Designing a minibinder against the Death on curing protein

The site on the bacterial Death on curing protein posed a problem of mixed chemistry. A binder had to cover a hydrophobic patch while finding partners for the acidic and basic side chains around it, which are costly to remove from water. The starting design was a helical minibinder of 63 residues. All structures and binding effects described here were computed and would need experiments to confirm them.

Target sequence: MTPDFLSLAEVLEIHRDQIERYGGRPGIRDLGLVQSALAMPAAGFGGRYLHGDLFEMAAAYLFHIVRNHPFVDGNKRTGAVAALVFLSLNGMEIEAGEDMFEQTVRAVSEGKMDNSSIAEFFREHFAG

Starting binder: RKEEEREAAYEEMRRGLESGEEDLFAVLVESVKFLRRNGFSQEEIREFRREFWAERREVRRRR

A model of the two together, with the target as the first chain:
């Protein structure tokens, strides 16, 4: 089954919603960096995905959006929501406390977690 | 039955988007889960998602 990936339009809507709800400056710093981040979850060669499962793919949304810093504000929030929405659209629910997930996202922004570590966090907190 | 389930999902989409009260990602995710449970293909669900965001943009334009 092909995963349901997020479109550019969907990620831009996530960003807009996060700014509207929680504040910050709107705007895209670099559209190319948004597009680069969004290419990573589905990346692959010869019809095979680089990321071996949905958790790795979700981790790629969080990691690359946060690390590429493509928006003026809201990069951490957008990356976090994109990853969770992706998992939910593909039938995976994550049950982690808000503080714990926030600490994870912060660690990603600080360069302390890679894609595999994020994926393991999602696997450890998968509800079903 | 499948046609009824499709119509129900689109009606809920429009109602949720028009009201502005609900978390729009919660509306989307629940609609997708509903369609999946009722045997809709991945492509049919992707079409629903495209319509969802098109409707969201239209509602925002009117505000």
């Amino acid at each position: 089954m092909t995963p349901d990936f997020l479109s550019l339009a969907e990620v831009l809507e996530i960003h807009r919603d996060q700014i509207e709800r929680y504040g910050g400056r709107p705007g895209i710093r670099d559209l190319g960096l948004v597009q680069s981040a969004l290419a990573m979850p589905a990346a692959g060669f010869g019809g095979r995905y680089l990321h071996g499962d949905l958790f790795e793919m979700a981790a790629a949304y969080l990691f690359h959006i946060v690390r590429n810093h493509p928006f003026v504000d809201g990069n951490k929030r957008t990356g976090a929501v994109a990853a969770l929405v992706f998992l939910s659209l593909n039938g995976m629910e994550i049950e982690a406390g808000e503080d714990m997930f926030e600490q994870t996202v912060r660690a990603v922004s600080e360069g302390k977690m890679d894609n595999s570590s994020i994926a393991e966090f999602f696997r450890e907190h998968f509800a079903g | 039955r499948k046609e009824e389930e499709r119509e129900a999902a689109y009606e809920e989409m429009r109602r949720g988007l028009e009201s502005g009260e609900e978390d729009l990602f919660a509306v989307l995710v629940e609609s997708v889960k509903f369609l999946r449970r009722n045997g809709f293909s991945q492509e049919e669900i992707r079409e629903f998602r495209r319509e969802f965001w098109a409707e969201r943009r239209e509602v925002r334009r009117r505000r």

In the starting model, binder helix 2 lay across target V85, S88 and L89, while helix 3 presented arginines and a tryptophan to the target's acidic D4, E10, E13 and E20. Each trial mutated the baseline, the best design up to that point, and was compared with it. Mutations always refer to the binder.

Trial 1. R57L replaced a helix 3 arginine that only grazed target E13. Predicted binding was stronger, and the mutation entered the baseline. The leucine made equally little contact, but elsewhere binder D23 gained a hydrogen bond to target Y22, and the binder's L24 backbone gained one to target D17. The benefit may have been indirect, since contacts at position 57 did not explain it.

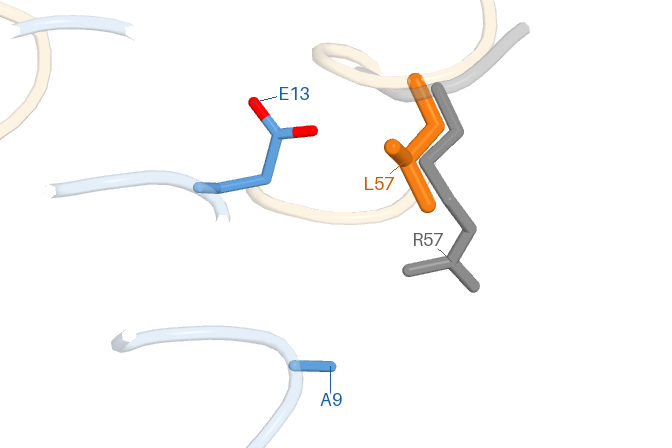
R57L beside target A9 and E13, with the old side chain gray, the new one orange and target residues blue. Each close-up shows one of several predicted models, with close polar atoms joined by dashes; the description keeps to bonds found in a majority of the models.

Trial 2. L24E, R36F and R60Y came together. L24 had rested against target D17, R36 had hydrogen-bonded to the backbone of target S88 and L89, and R60 had paired with target E13. The result was a large predicted loss, with no reliable binding geometry. A new carboxylate near D17 and the removal of both arginines were plausible causes that could not be separated.

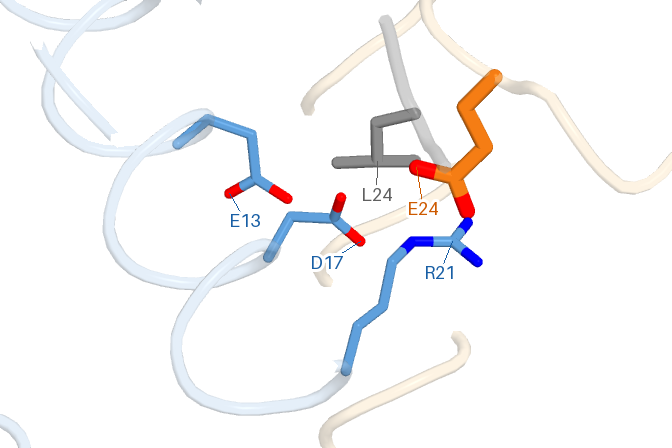
L24E with target E13, D17 and R21.

Trial 3. W53F altered a helix 3 tryptophan that lay against target E10 and E13 and hydrogen-bonded to E10. The calculation disfavored it. Phenylalanine still touched both glutamates but had no ring NH to donate, suggesting that the hydrogen bond mattered. The loop-side contacts gained in trial 1 also disappeared.

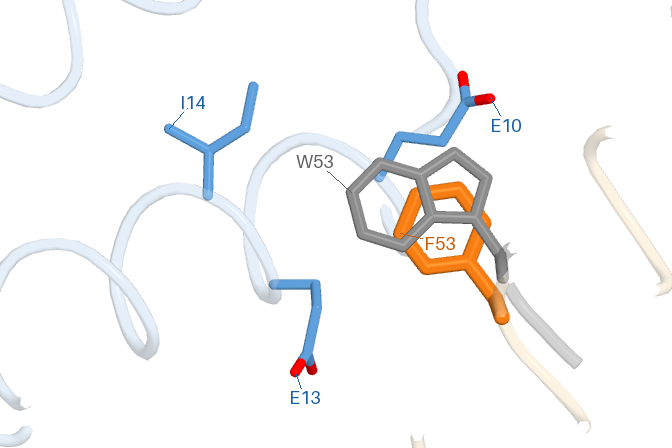
W53F with target E10, E13 and I14.

Trial 4. D23N, R36A and R56P changed the residues that hydrogen-bonded to target Y22, bound the target backbone at S88 and L89, and formed salt bridges with target E13 and E20, respectively. This design was expected to be a much weaker binder, and it could not be placed with confidence. Proline may have disrupted helix 3, and alanine could not supply arginine's hydrogen bonds, but neither effect was isolated.

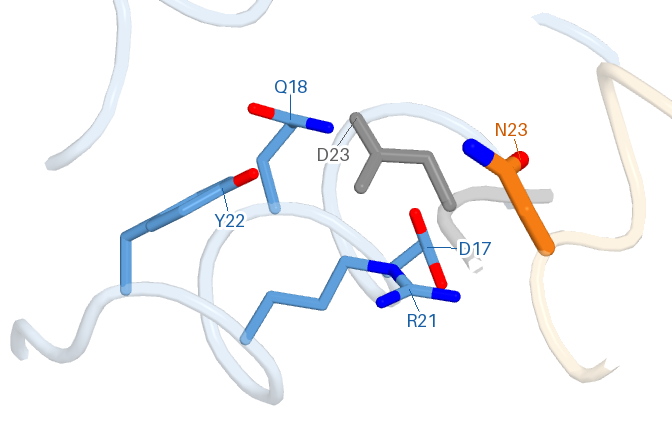
D23N with target D17, Q18, R21 and Y22.

Trial 5. D23L and R49H were paired. D23 had bonded to target Y22, while R49 had linked the target's F5 backbone, E10 carboxylate and L89 side chain. Predicted binding was far weaker, and the complex was too uncertain to assign contacts. Leucine has no side-chain hydrogen bonding, and histidine is shorter than arginine and mostly neutral, so either could have contributed.

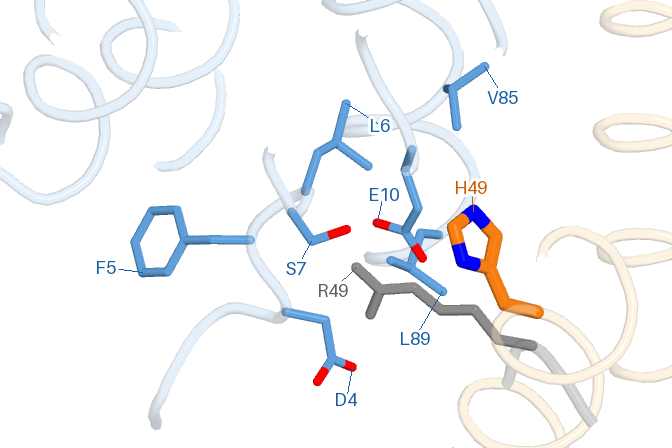
R49H with target D4, F5, L6, S7, E10, V85 and L89.

Trial 6. E22Q and L28V changed a loop residue whose backbone bonded to target R21 and a helix 2 residue that brushed target V85 and L89. The pair was expected to reduce affinity. Q22 kept the backbone bond, but the shorter V28 made no lasting contact. Binder G20 also lost its bond to target R21, and binder D23 left target Y22, so a loosened loop may have been part of the cost.

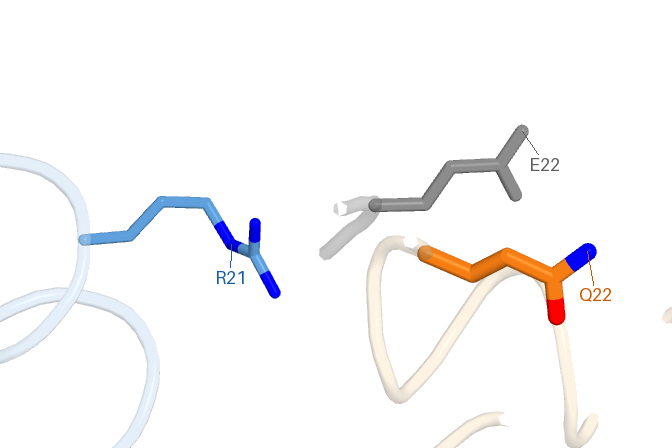
E22Q with target R21.

Trial 7. K33R and R60I were combined. K33 had leaned on target E93, and R60 had formed a salt bridge with target E13 while lying against the like-charged target R16. A predicted loss followed. R33 formed a salt bridge with E93, but I60 fell out of contact, and the loop-side bonds from trial 1 vanished. These losses perhaps outweighed the new ion pair.

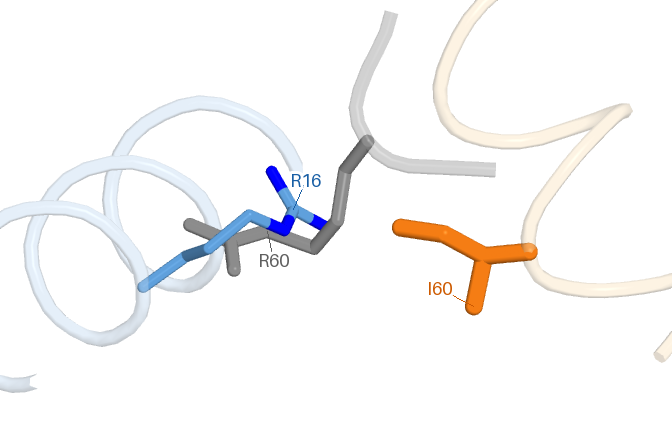
R60I with target R16, the old binder laid onto the new pose.

Trial 8. L24Y and K33Y put aromatic rings in place of side chains resting on target D17 and E93, respectively. Predicted binding was weaker, and no dependable pose emerged. The added bulk or the removal of a positive charge near E93 might have been responsible, but there were no trustworthy contacts to settle it.

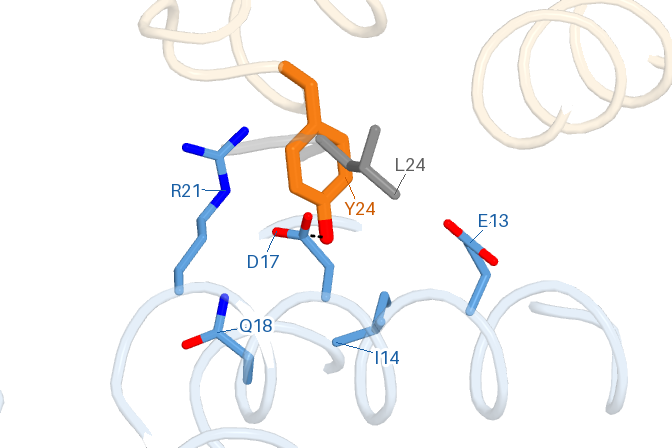
L24Y with target E13, I14, D17, Q18 and R21.

Trial 9. D23S, K33E and R36L altered the binder's contacts with target Y22, E93 and the S88–L89 backbone, respectively. The calculation strongly disfavored the set and left its placement uncertain. E33 would probably repel target E93, and leucine could not donate side-chain hydrogen bonds. Every design that replaced R36 had fared very poorly, though always with other mutations present.

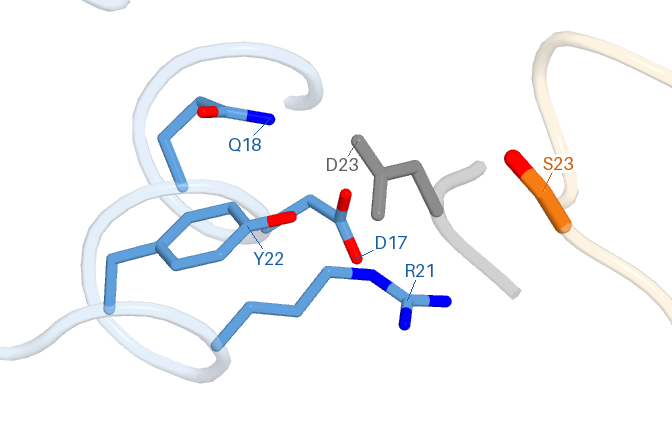
D23S with target D17, Q18, R21 and Y22.

Trial 10. E22Y, F25A and K33R came together. Binder E22 had bonded through its backbone to target R21, F25 had sat against target V81 and V85, and K33 had touched target E93. They produced a large predicted gain, and all three joined the baseline. Binder Y22 kept the backbone bond, A25 only skimmed the valines, and R33 added a salt bridge to E93. Removing the phenyl ring may have let the binder settle better, but no mutation could be credited alone, and K33R had also been part of the predicted loss in trial 7.

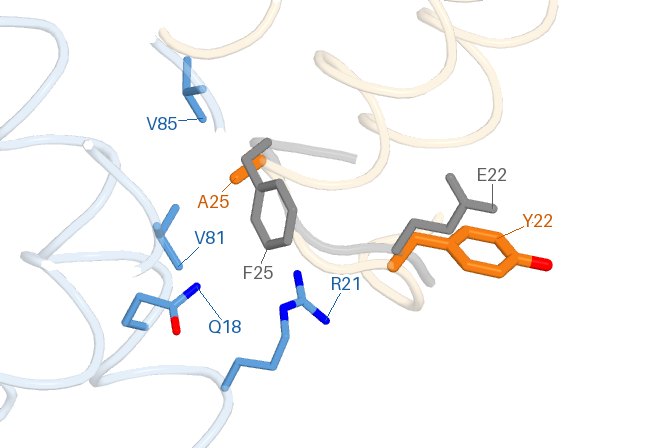
F25A and E22Y with target Q18, R21, V81 and V85.

Trial 11. E21W replaced a loop glutamate in marginal contact with target R21. Predicted binding was essentially unchanged, so the baseline was kept. W21 hydrogen-bonded to R21 through its backbone, which needs no particular side chain and may explain the tolerance.

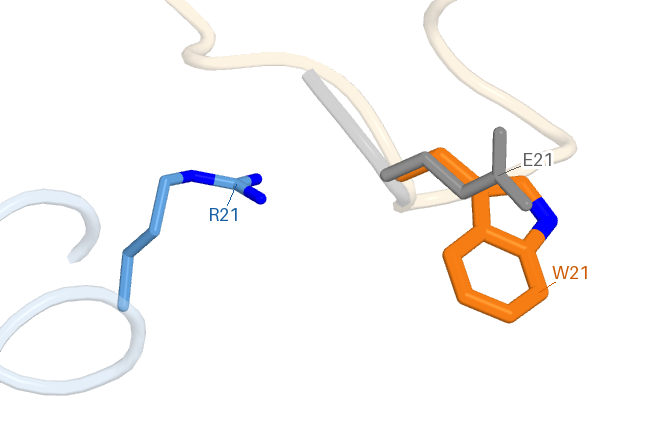
E21W with target R21.

Trial 12. D23Y changed an aspartate that now hydrogen-bonded to target Q18 and Y22 and touched target R21, while sitting near the like-charged target D17. The variant was expected to be a weaker binder. Tyrosine kept only the R21 contact. The lost hydrogen bonds apparently outweighed any relief of charge repulsion.

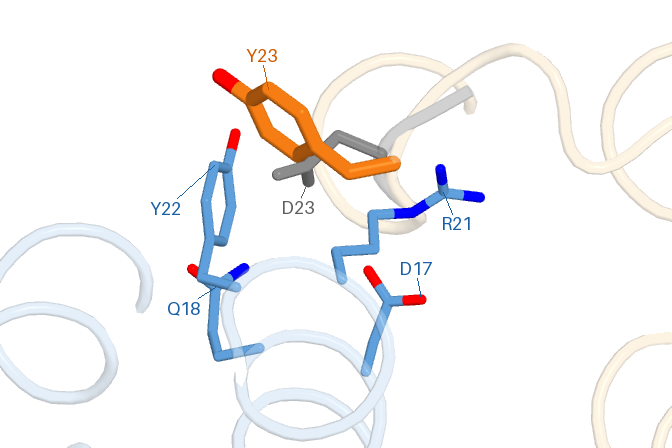
D23Y with target D17, Q18, R21 and Y22.

Trial 13. R49Q replaced the arginine that bonded to the target's F5 backbone, paired with target E10 and lay along target L89. This single mutation was expected to reduce affinity sharply. Glutamine still touched L89 and hydrogen-bonded to E10, but the salt bridge and backbone bond were gone. Arginine's combination of reach and charge seemed important, consistent with the R49H design in trial 5.

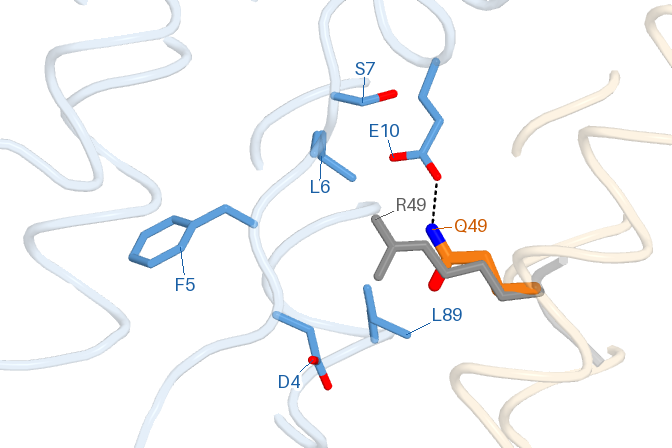
R49Q with target D4, F5, L6, S7, E10 and L89.

Trial 14. R56N shortened the side chain that formed salt bridges with target E13 and E20. Predicted binding was weaker. Asparagine made no persistent contact, probably because it could not reach the glutamates. Contacts also shifted elsewhere: binder Q42 and R46 gained bonds to the target's T2 backbone, while binder D23 and R36 lost theirs to target Y22 and S88.

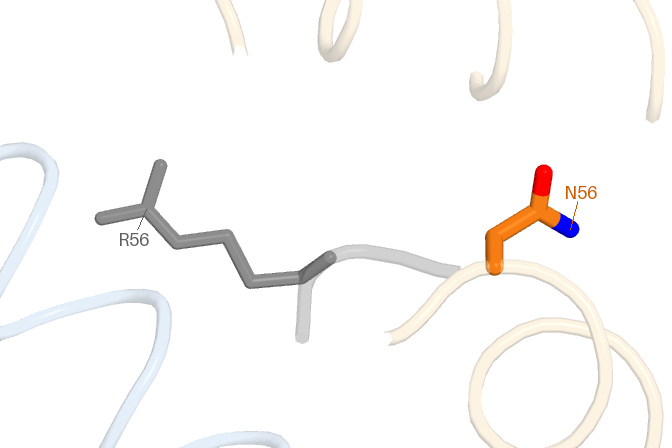
R56N, the old binder laid onto the new pose, with no target residue near enough to draw.

Trial 15. D23Q and W53Y were paired. D23 had bonded to target Q18 and Y22, and W53 had covered target E10, E13 and I14 while bonding to E10. The calculation disfavored the pair. Q23 preserved the hydrogen bonds, whereas Y53 lost both the E10 bond and the I14 contact. Position 53 was therefore the likelier cause, in line with trial 3.

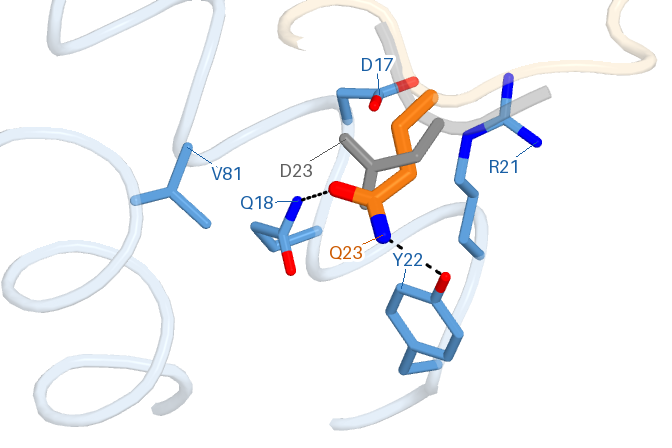
D23Q with target D17, Q18, R21, Y22 and V81.

Trial 16. W53Q put a flexible polar side chain in place of the indole lying against target E10, E13 and I14. It gave a predicted loss. Glutamine made only glancing contact with target A9, E10 and E13. Taken with the phenylalanine and tyrosine variants, this suggested that the position needed both a broad ring and a well-placed hydrogen-bond donor.

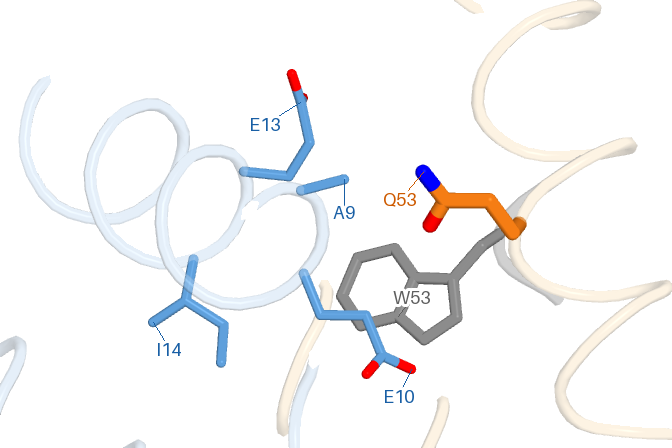
W53Q with target A9, E10, E13 and I14.

Trial 17. R56Y and V59I changed the arginine paired with target E13 and E20 and a valine that did not engage the target. The combination was expected to enhance affinity and became the baseline. Y56 gave up the salt bridges but lay against E13 and hydrogen-bonded to it, while I59 stayed out of contact. Reaching E13 may thus have mattered more than carrying a charge, although a contribution from I59 could not be excluded.

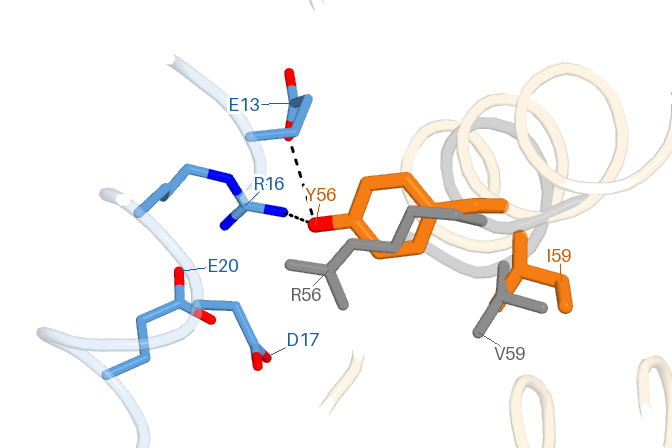
R56Y and V59I with target E13, R16, D17 and E20.

The best design came from trial 17 and carried E22Y, F25A, K33R, R56Y, R57L and V59I. Its interface was modelled with confidence, and its predicted binding was far stronger than that of the start.

Final binder: RKEEEREAAYEEMRRGLESGEYDLAAVLVESVRFLRRNGFSQEEIREFRREFWAEYLEIRRRR

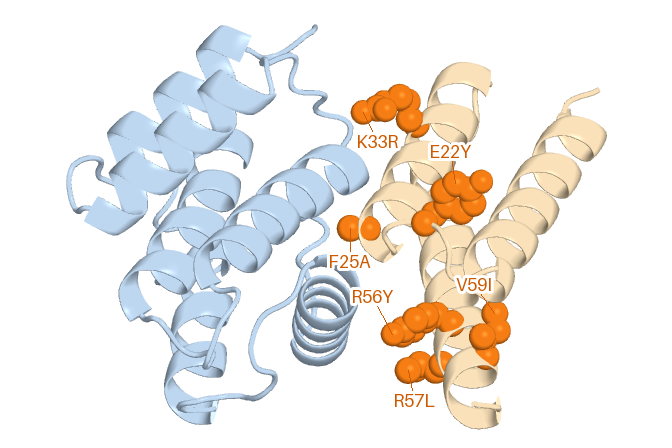
The final complex, with the target pale blue, the binder pale orange and side chains that differ from the start as orange spheres.

The predictions favored a binder whose helix 3 met the target's acidic residues with long or aromatic hydrogen-bond donors. The clearest needs were arginine at binder position 49, joining target E10 to the F5 backbone, and tryptophan at 53, covering and bonding to E10. At target E13, the best design used binder Y56 and R60, with uncharged L57 alongside, while binder Q42 and R46 held target D4.

On helix 2, the favored arrangement had R36 bonding to the target's S88–L89 backbone, R33 pairing with target E93, V29 against target V85 and S88, and a small residue at 25, though none of these was tested alone. In the preceding loop, the backbone held target R21, and a compact polar residue at 23 bonded to target Q18 and Y22.

The calculations argued against replacing binder R49 or W53, against a side chain at 56 too short to reach the target, and against tyrosine at 23. With less certainty, they also discouraged removing R36 or R60, putting proline in helix 3, and placing acidic side chains opposite target D17 or E93.